# Fitting a nanobody to a DUF6318 protein

A surface that mixes oily side chains with charged ones poses a double problem: a binder must cover the nonpolar groups without stripping water from polar groups that it cannot pair. The site studied here, on a DUF6318 domain-containing protein from Micrococcaceae, presented such a mixture across helices, strands and loops.

Target sequence: MPKMPAKAKKHDLEGAAEFTKYYFELIEYTSVTNESKPISKVSSSDCELCDEAIIEPAKHNKEKGGWNTGGAFDLSISSAQKEGPDEVWVSFTYLQAGGQVYDPDKTVRTTLEETSTPVVGSFFLGWKDGWRVNSVEFPES

Starting nanobody: QVQLQESGGGLVQAGGSLRLSCAASGNISSTALMGWYRQAPGKEREFVAAITIFLMPDYADSVKGRFTISRDNAKNTVYLQMNSLKPEDTAVYYCASGNGRYWGQGTQVTVSS

All structures and outcomes here came from computation, and no affinity was measured. Residues were numbered sequentially along each chain, without an antibody scheme. Each step made replacements in the running best, the leading binder at that point, and was judged against it.

## 1. Glycine 26 to aspartate, isoleucine 53 to leucine

Gly26, in the binder's CDR1 loop, grazed target Glu140 and Ser141, while Ile53 in CDR2 rested on target Phe138. The doubly replaced form was predicted to grip about as tightly, and was not kept. Leu53 added target Leu49 and Ala53, but Asp26 sat near the like charge of Glu140, so packing and repulsion may have cancelled.

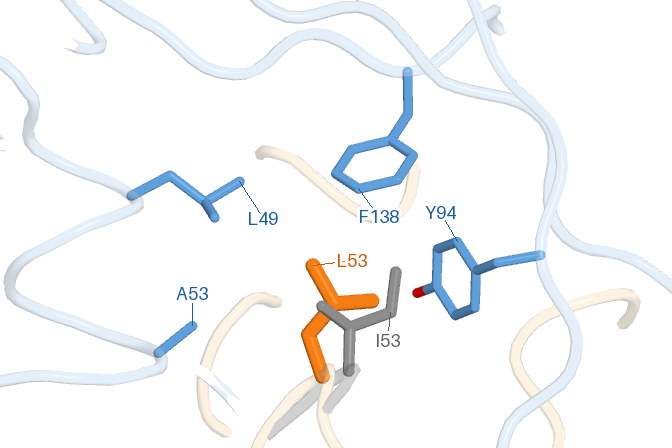
Isoleucine 53 to leucine, with the old side chain gray, the new one orange, and target Leu49, Ala53, Tyr94 and Phe138 blue. In every panel, a dashed line is a polar contact in that particular model; a bond that most other predictions lack is treated as absent in the text.

## 2. Isoleucine 28 to tyrosine

Ile28 in CDR1 lay along the target's tail, Phe138 to Ser141. In the prediction, this mutant honestly looked like a wash, and isoleucine stayed. Tyrosine covered the same stretch except Ser141, suggesting that a ring had little more to find there.

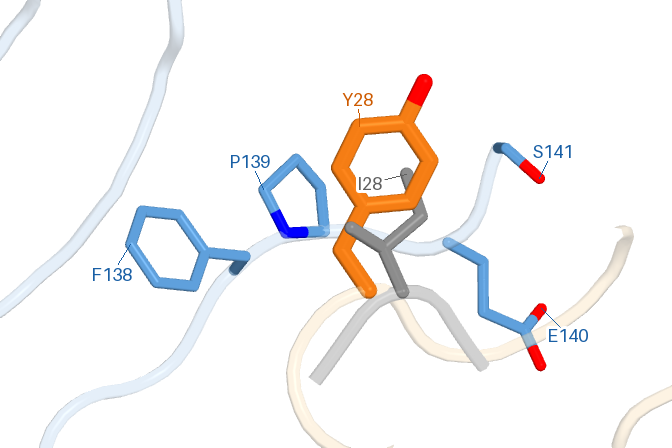
Isoleucine 28 to tyrosine, beside target Phe138 through Ser141.

## 3. Aspartate 58 to serine

Asp58 in CDR2 hydrogen-bonded to target His60 and formed a salt bridge with target Lys64. The serine variant was a keeper, predicted to bind better. Ser58 bonded to target Asn61, and binder Asp61 took over the salt bridge. The binder's own Lys64 no longer had its charge close to target Arg109, and binder Phe54 reached target Phe24. The smaller, neutral residue probably let the loop settle more comfortably.

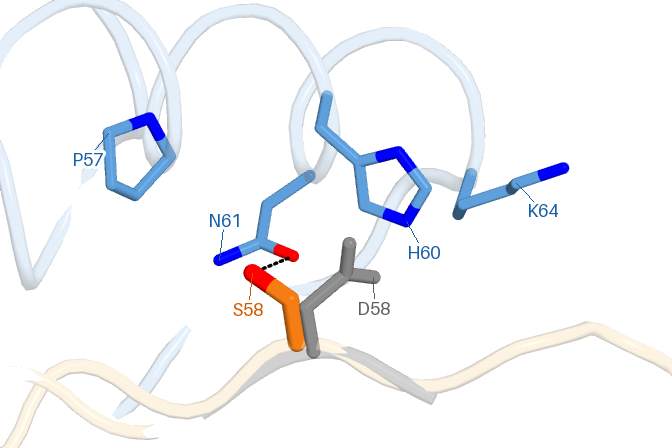
Aspartate 58 to serine, near target His60, Asn61 and Lys64.

## 4. Serine 29 to arginine, leucine 33 to tyrosine

In CDR1, Ser29 hydrogen-bonded to the backbone of target Phe138, and Leu33 brushed target Glu52. This form was modelled as gripping less tightly and was discarded. Arg29 paired with target Glu137 and Tyr33 met target Pro57, but the backbone bond vanished and binder Ile28 lost most of the tail. The new salt bridge apparently could not repay those losses.

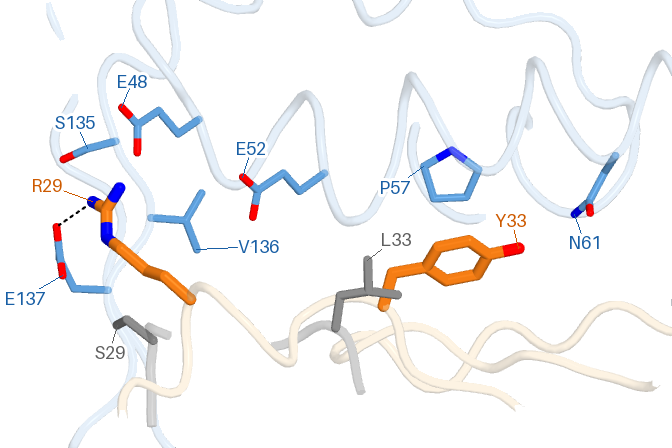
Serine 29 to arginine and leucine 33 to tyrosine, near target Glu52, Pro57 and Glu137.

## 5. Isoleucine 28 to valine, isoleucine 53 to tyrosine

Both isoleucines touched target Phe138, and the backbone of Ile53 now bonded to target Tyr94. This mutant looked like a long stride backward in the prediction and was rejected. No reliable placement emerged, leaving no contacts to interpret. Tyrosine may have been too bulky at 53, although the valine could also have contributed.

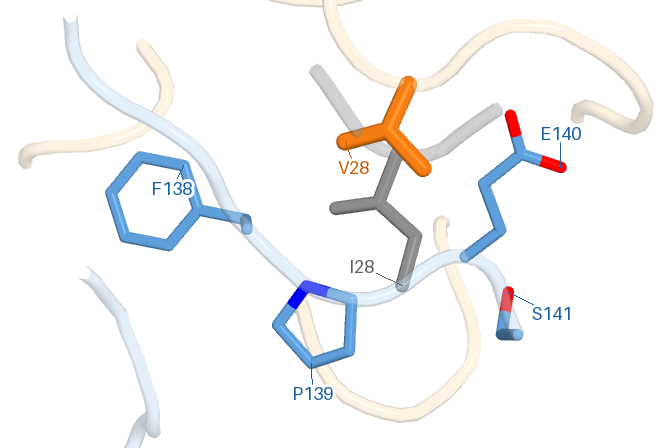
Isoleucine 28 to valine, beside target Phe138 through Ser141.

## 6. Isoleucine 28 to arginine, leucine 33 to alanine

Ile28 still lined the target's tail, and Leu33 scarcely reached target Glu52. The variant was one to keep, with better predicted binding. Arg28 lay against target Phe138 and Pro139 without forming a salt bridge, while Ala33 and binder Asn99 both met Glu52. Trimming position 33 may have allowed a closer approach, but neither replacement was tested alone.

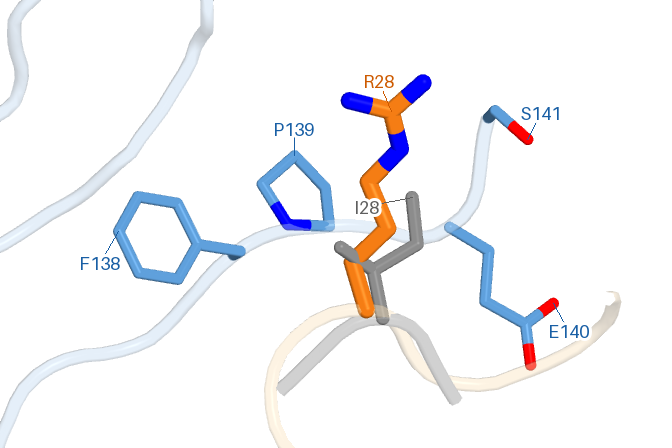
Isoleucine 28 to arginine, beside target Phe138 through Ser141.

## 7. Serine 29 to tyrosine, methionine 56 to leucine

Ser29 hydrogen-bonded to target Glu137 and Phe138, while Met56 in CDR2 nestled among target Ser31, Ile54, Pro57 and Ala58. The new form was predicted to grip far less tightly and was set aside. Tyr29 traded the serine's partners for target Glu48 and Leu49, and Leu56 lost Ala58. As in step 4, a large residue at 29 gave up bonding to the target backbone, a plausible cause.

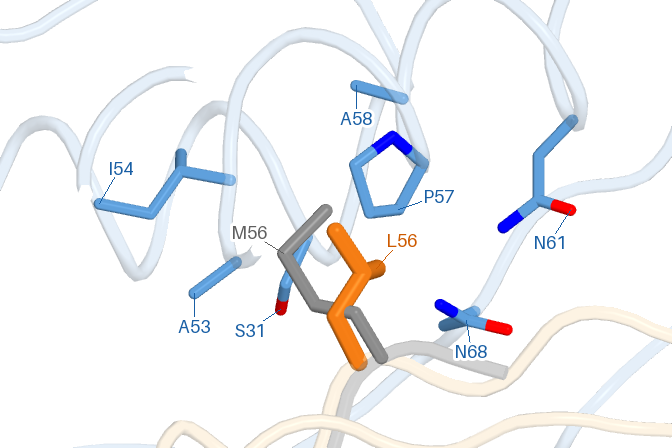
Methionine 56 to leucine, among target Ser31, Ile54, Pro57 and Ala58.

## 8. Glycine 26 to phenylalanine, phenylalanine 54 to tryptophan

Gly26 skimmed target Glu140, whereas Phe54 in CDR2 filled a hydrophobic pocket of target Phe24, Ile27, Ala53, Ile54, Phe73, Tyr94 and Phe138. Frankly, the modelled mutant looked like a setback, and it was not kept. Phe26 leaned on Glu140. Trp54 gained target Leu49, Val136 and a hydrogen bond to Tyr94 but lost Phe24 and Phe138, and binder Ile53 lost its backbone bond. The larger ring probably shifted the loop.

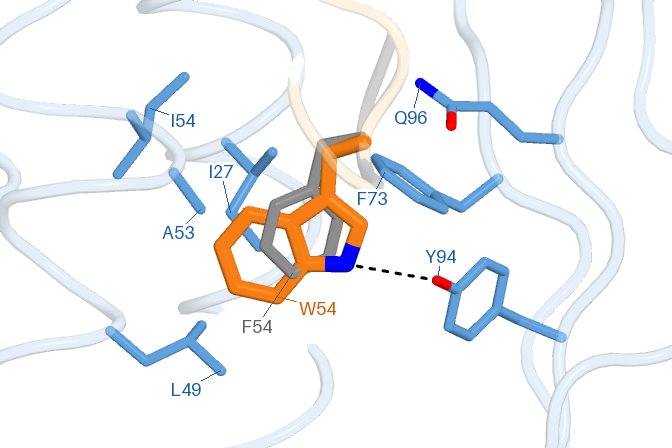
Phenylalanine 54 to tryptophan, among target Ile27, Leu49, Phe73 and Tyr94.

## 9. Threonine 52 to arginine

Thr52 in CDR2 sat against target Ala53 and hydrogen-bonded to its backbone. The arginine variant was one to drop, predicted to bind far worse. It could not be placed with confidence. This single replacement suggested that a long, charged side chain could not stand in for a small hydroxyl-bearing one against the helix.

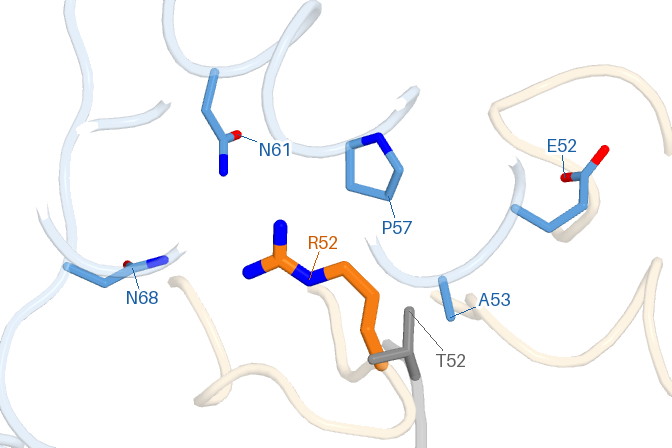
Threonine 52 to arginine, near target Glu52, Ala53 and Pro57.

## 10. Isoleucine 53 to arginine, phenylalanine 54 to threonine

Ile53 touched target Val119 and Phe138, and Phe54 occupied the pocket. This form was computed to grip far less tightly and was abandoned. No dependable bound arrangement was found. Threonine presumably left the pocket underfilled, while arginine brought charge to a nonpolar surface.

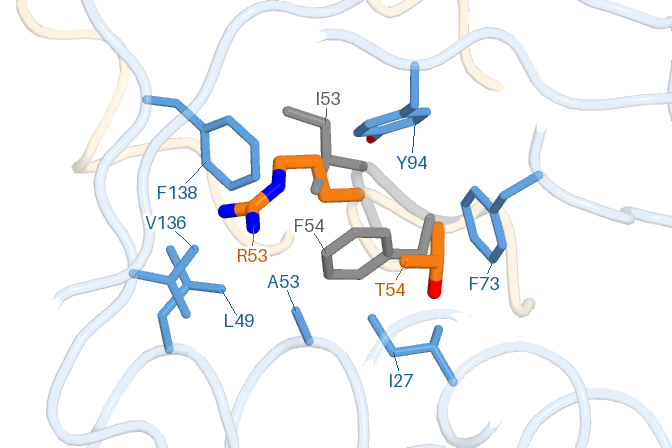
Isoleucine 53 to arginine and phenylalanine 54 to threonine, overlaid on the earlier design's pose near target Phe73, Tyr94 and Phe138.

## 11. Leucine 55 to tyrosine, serine 58 to tyrosine

In CDR2, Leu55 touched target Gln96, while Ser58 met target His60 and bonded to target Asn61. The mutant looked like a predicted draw, so the running best stood. Tyr55 added target Thr115, and Tyr58 exchanged the hydrogen bond for contact with target Pro57. Both positions seemed to have room for a ring, with no net benefit.

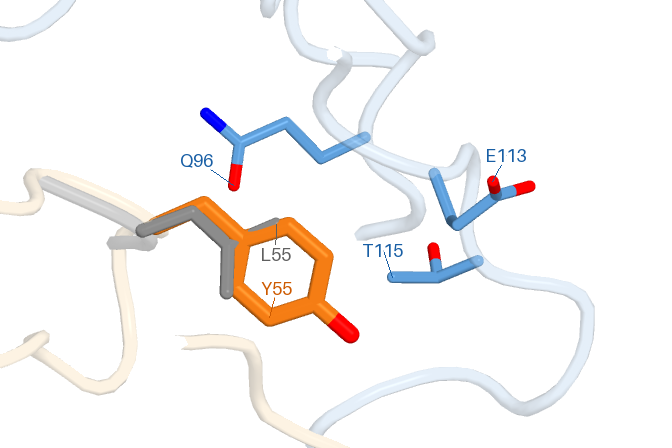
Leucine 55 to tyrosine, near target Gln96, Glu113 and Thr115.

## 12. Proline 57 to threonine, asparagine 99 to arginine

The binder's Pro57 touched target Val101 and bonded through its backbone to target Asn61. Asn99 in CDR3 rested on target Glu52. This variant was a keeper, expected to bind better. Thr57 preserved the backbone bond, while Arg99 formed salt bridges with target Asp51, Glu52 and Glu56. Matching that acidic patch was the likeliest explanation, though the threonine's share remained unknown.

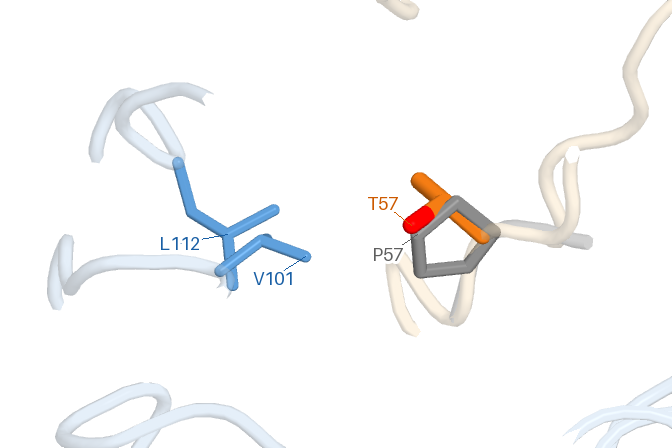
Proline 57 to threonine, near target Val101 and Leu112.

## 13. Glycine 26 to valine, threonine 52 to valine

Gly26 lay at the fringe by target Glu140, and Thr52 still bonded to target Ala53. The double valine form was predicted to grip far less tightly and was rejected. It had no trustworthy placement. Valine resembles threonine in shape but lacks the hydroxyl, which pointed toward the missing hydrogen bond, although losing a flexible glycine might also have hurt.

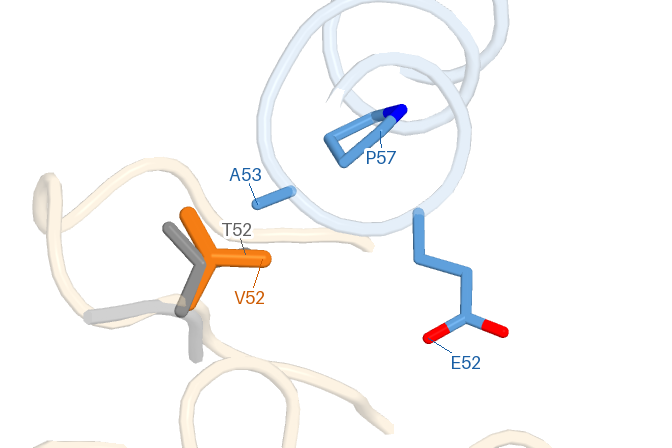
Threonine 52 to valine, near target Glu52, Ala53 and Pro57.

## 14. Arginine 28 to leucine, methionine 56 to glutamine

Arg28 touched target Phe138 and bonded to target Ser141, while Met56 contacted target Thr30, Ser31, Ile54, Pro57 and Ala58. Honestly, the computed mutant looked like a move backward, and it was dropped. Leu28 kept only Phe138. Gln56 bonded to target Asn34 but lost Thr30, Ile54 and Ala58, and binder Phe54 lost part of its pocket. A polar amide probably suited this niche less well than methionine.

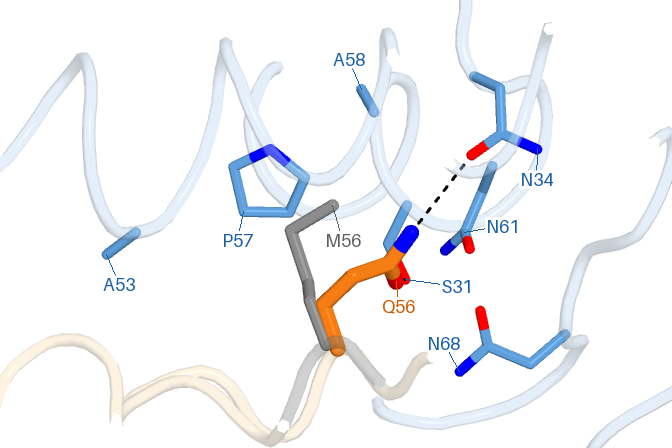
Methionine 56 to glutamine, near target Ser31, Asn34, Pro57 and Ala58.

## 15. Arginine 28 to glycine, tyrosine 59 to phenylalanine

Arg28 held the target's tail, and Tyr59 in CDR2 lay against target Arg109. The variant brought no clear gain or loss in predicted binding and was not adopted. Phe59 kept Arg109. Gly28 made little contact, but binder Gly26 and Asn76 bonded to target Ser141, and binder Ser29 to target Val136, perhaps compensating for the missing side chain.

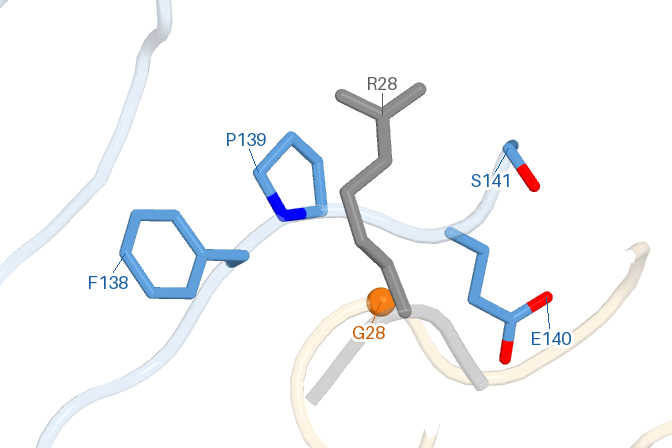
Arginine 28 to glycine, beside target Phe138 through Ser141.

## 16. Arginine 28 to methionine, threonine 52 to methionine

Arg28 contacted target Phe138 and Ser141, and Thr52 contacted target Ala53. The double methionine form was modelled as gripping far less tightly and was discarded. Met28 kept only Phe138. Met52 touched target Ala53 and Pro57 without the hydrogen bond, and binder Ile53 lost its bond to target Tyr94. Since position 28 had tolerated even glycine, position 52 was the stronger suspect.

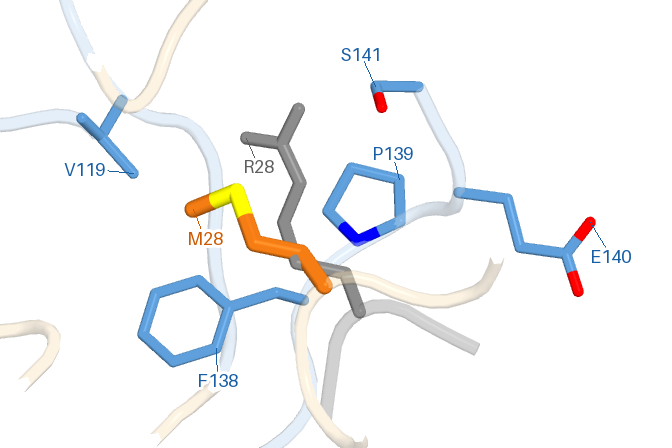
Arginine 28 to methionine, near target Val119, Phe138 and Ser141.

## 17. Serine 58 to threonine, tyrosine 59 to phenylalanine

Ser58 met target His60 and Asn61, and Tyr59 rested on target Arg109. This mutant looked like an improvement in the prediction and became the running best. Thr58 gave up the Asn61 bond but lay against target Pro57 and His60, while Phe59 retained Arg109. Threonine's extra methyl may have improved the fit, but these small changes did not fully explain the gain.

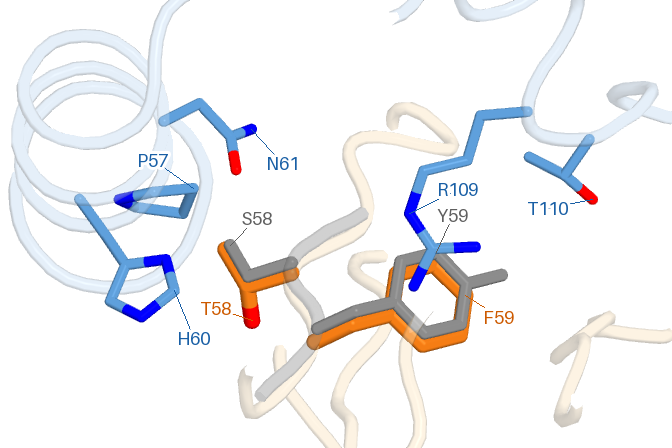
Serine 58 to threonine and tyrosine 59 to phenylalanine, near target Pro57, His60 and Arg109.

## 18. Alanine 32 to glycine, isoleucine 53 to valine

Ala32 in CDR1 touched target Leu49, and Ile53 touched target Val119 and Phe138. The variant was predicted neither to gain nor to lose appreciably, and was not kept. Gly32 made only glancing contact, and Val53 lost Val119 but retained Phe138 and its backbone bond. New contacts from binder Arg28 to target Glu140 and binder Phe59 to target Thr110 may have offset the trimming.

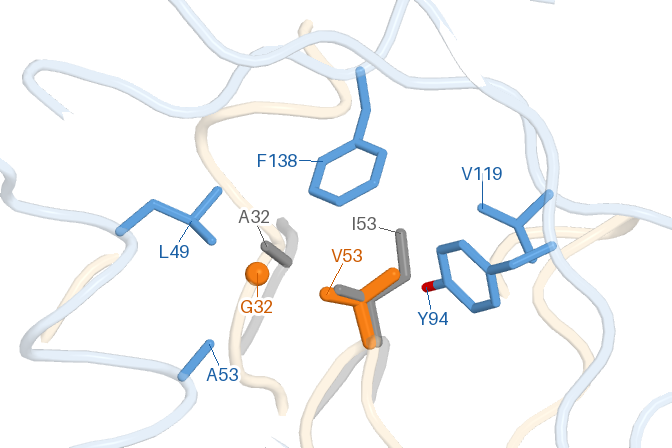
Alanine 32 to glycine and isoleucine 53 to valine, near target Leu49, Val119 and Phe138.

## What the target asked of a binder

The overall best came from step 17 and was predicted to bind far better than the start, with a confidently modelled interface. It carried Arg28, Ala33, Thr57, Thr58, Phe59 and Arg99.

Final sequence: QVQLQESGGGLVQAGGSLRLSCAASGNRSSTAAMGWYRQAPGKEREFVAAITIFLMTTFADSVKGRFTISRDNAKNTVYLQMNSLKPEDTAVYYCASGRGRYWGQGTQVTVSS

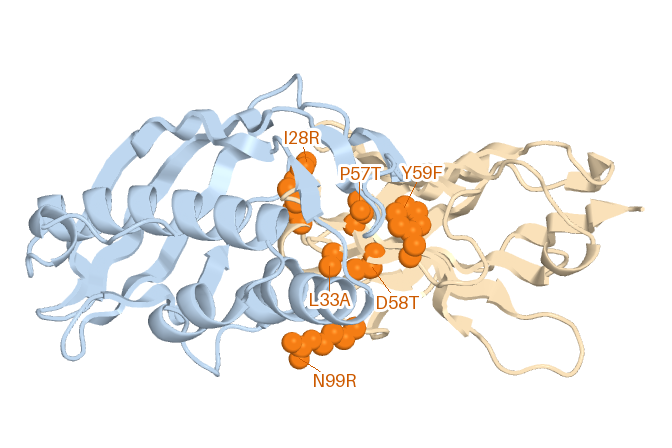
The final complex, with the target pale blue, the binder pale orange and side chains that differ from the start as orange spheres.

The predictions favored an interface carried by the binder's CDR2: threonine at 52 to bond to the helix backbone, an aliphatic residue at 53, phenylalanine at 54 in the hydrophobic pocket, and methionine at 56. Around that core, they favored serine at 29 to bond to the target's tail and, within paired replacements, alanine at 33 and arginine at 99 facing the acidic patch. A small, neutral hydroxyl side chain suited 58, while 28 accepted varied chemistry.

The designs that the predictions disfavored replaced Thr52, put an aromatic ring or a charge at 53, resized Phe54, exchanged Met56 or enlarged Ser29. Most of those warnings came from paired replacements, but together they argued for preserving the nonpolar core and its backbone hydrogen bonds while seeking gains around the polar rim.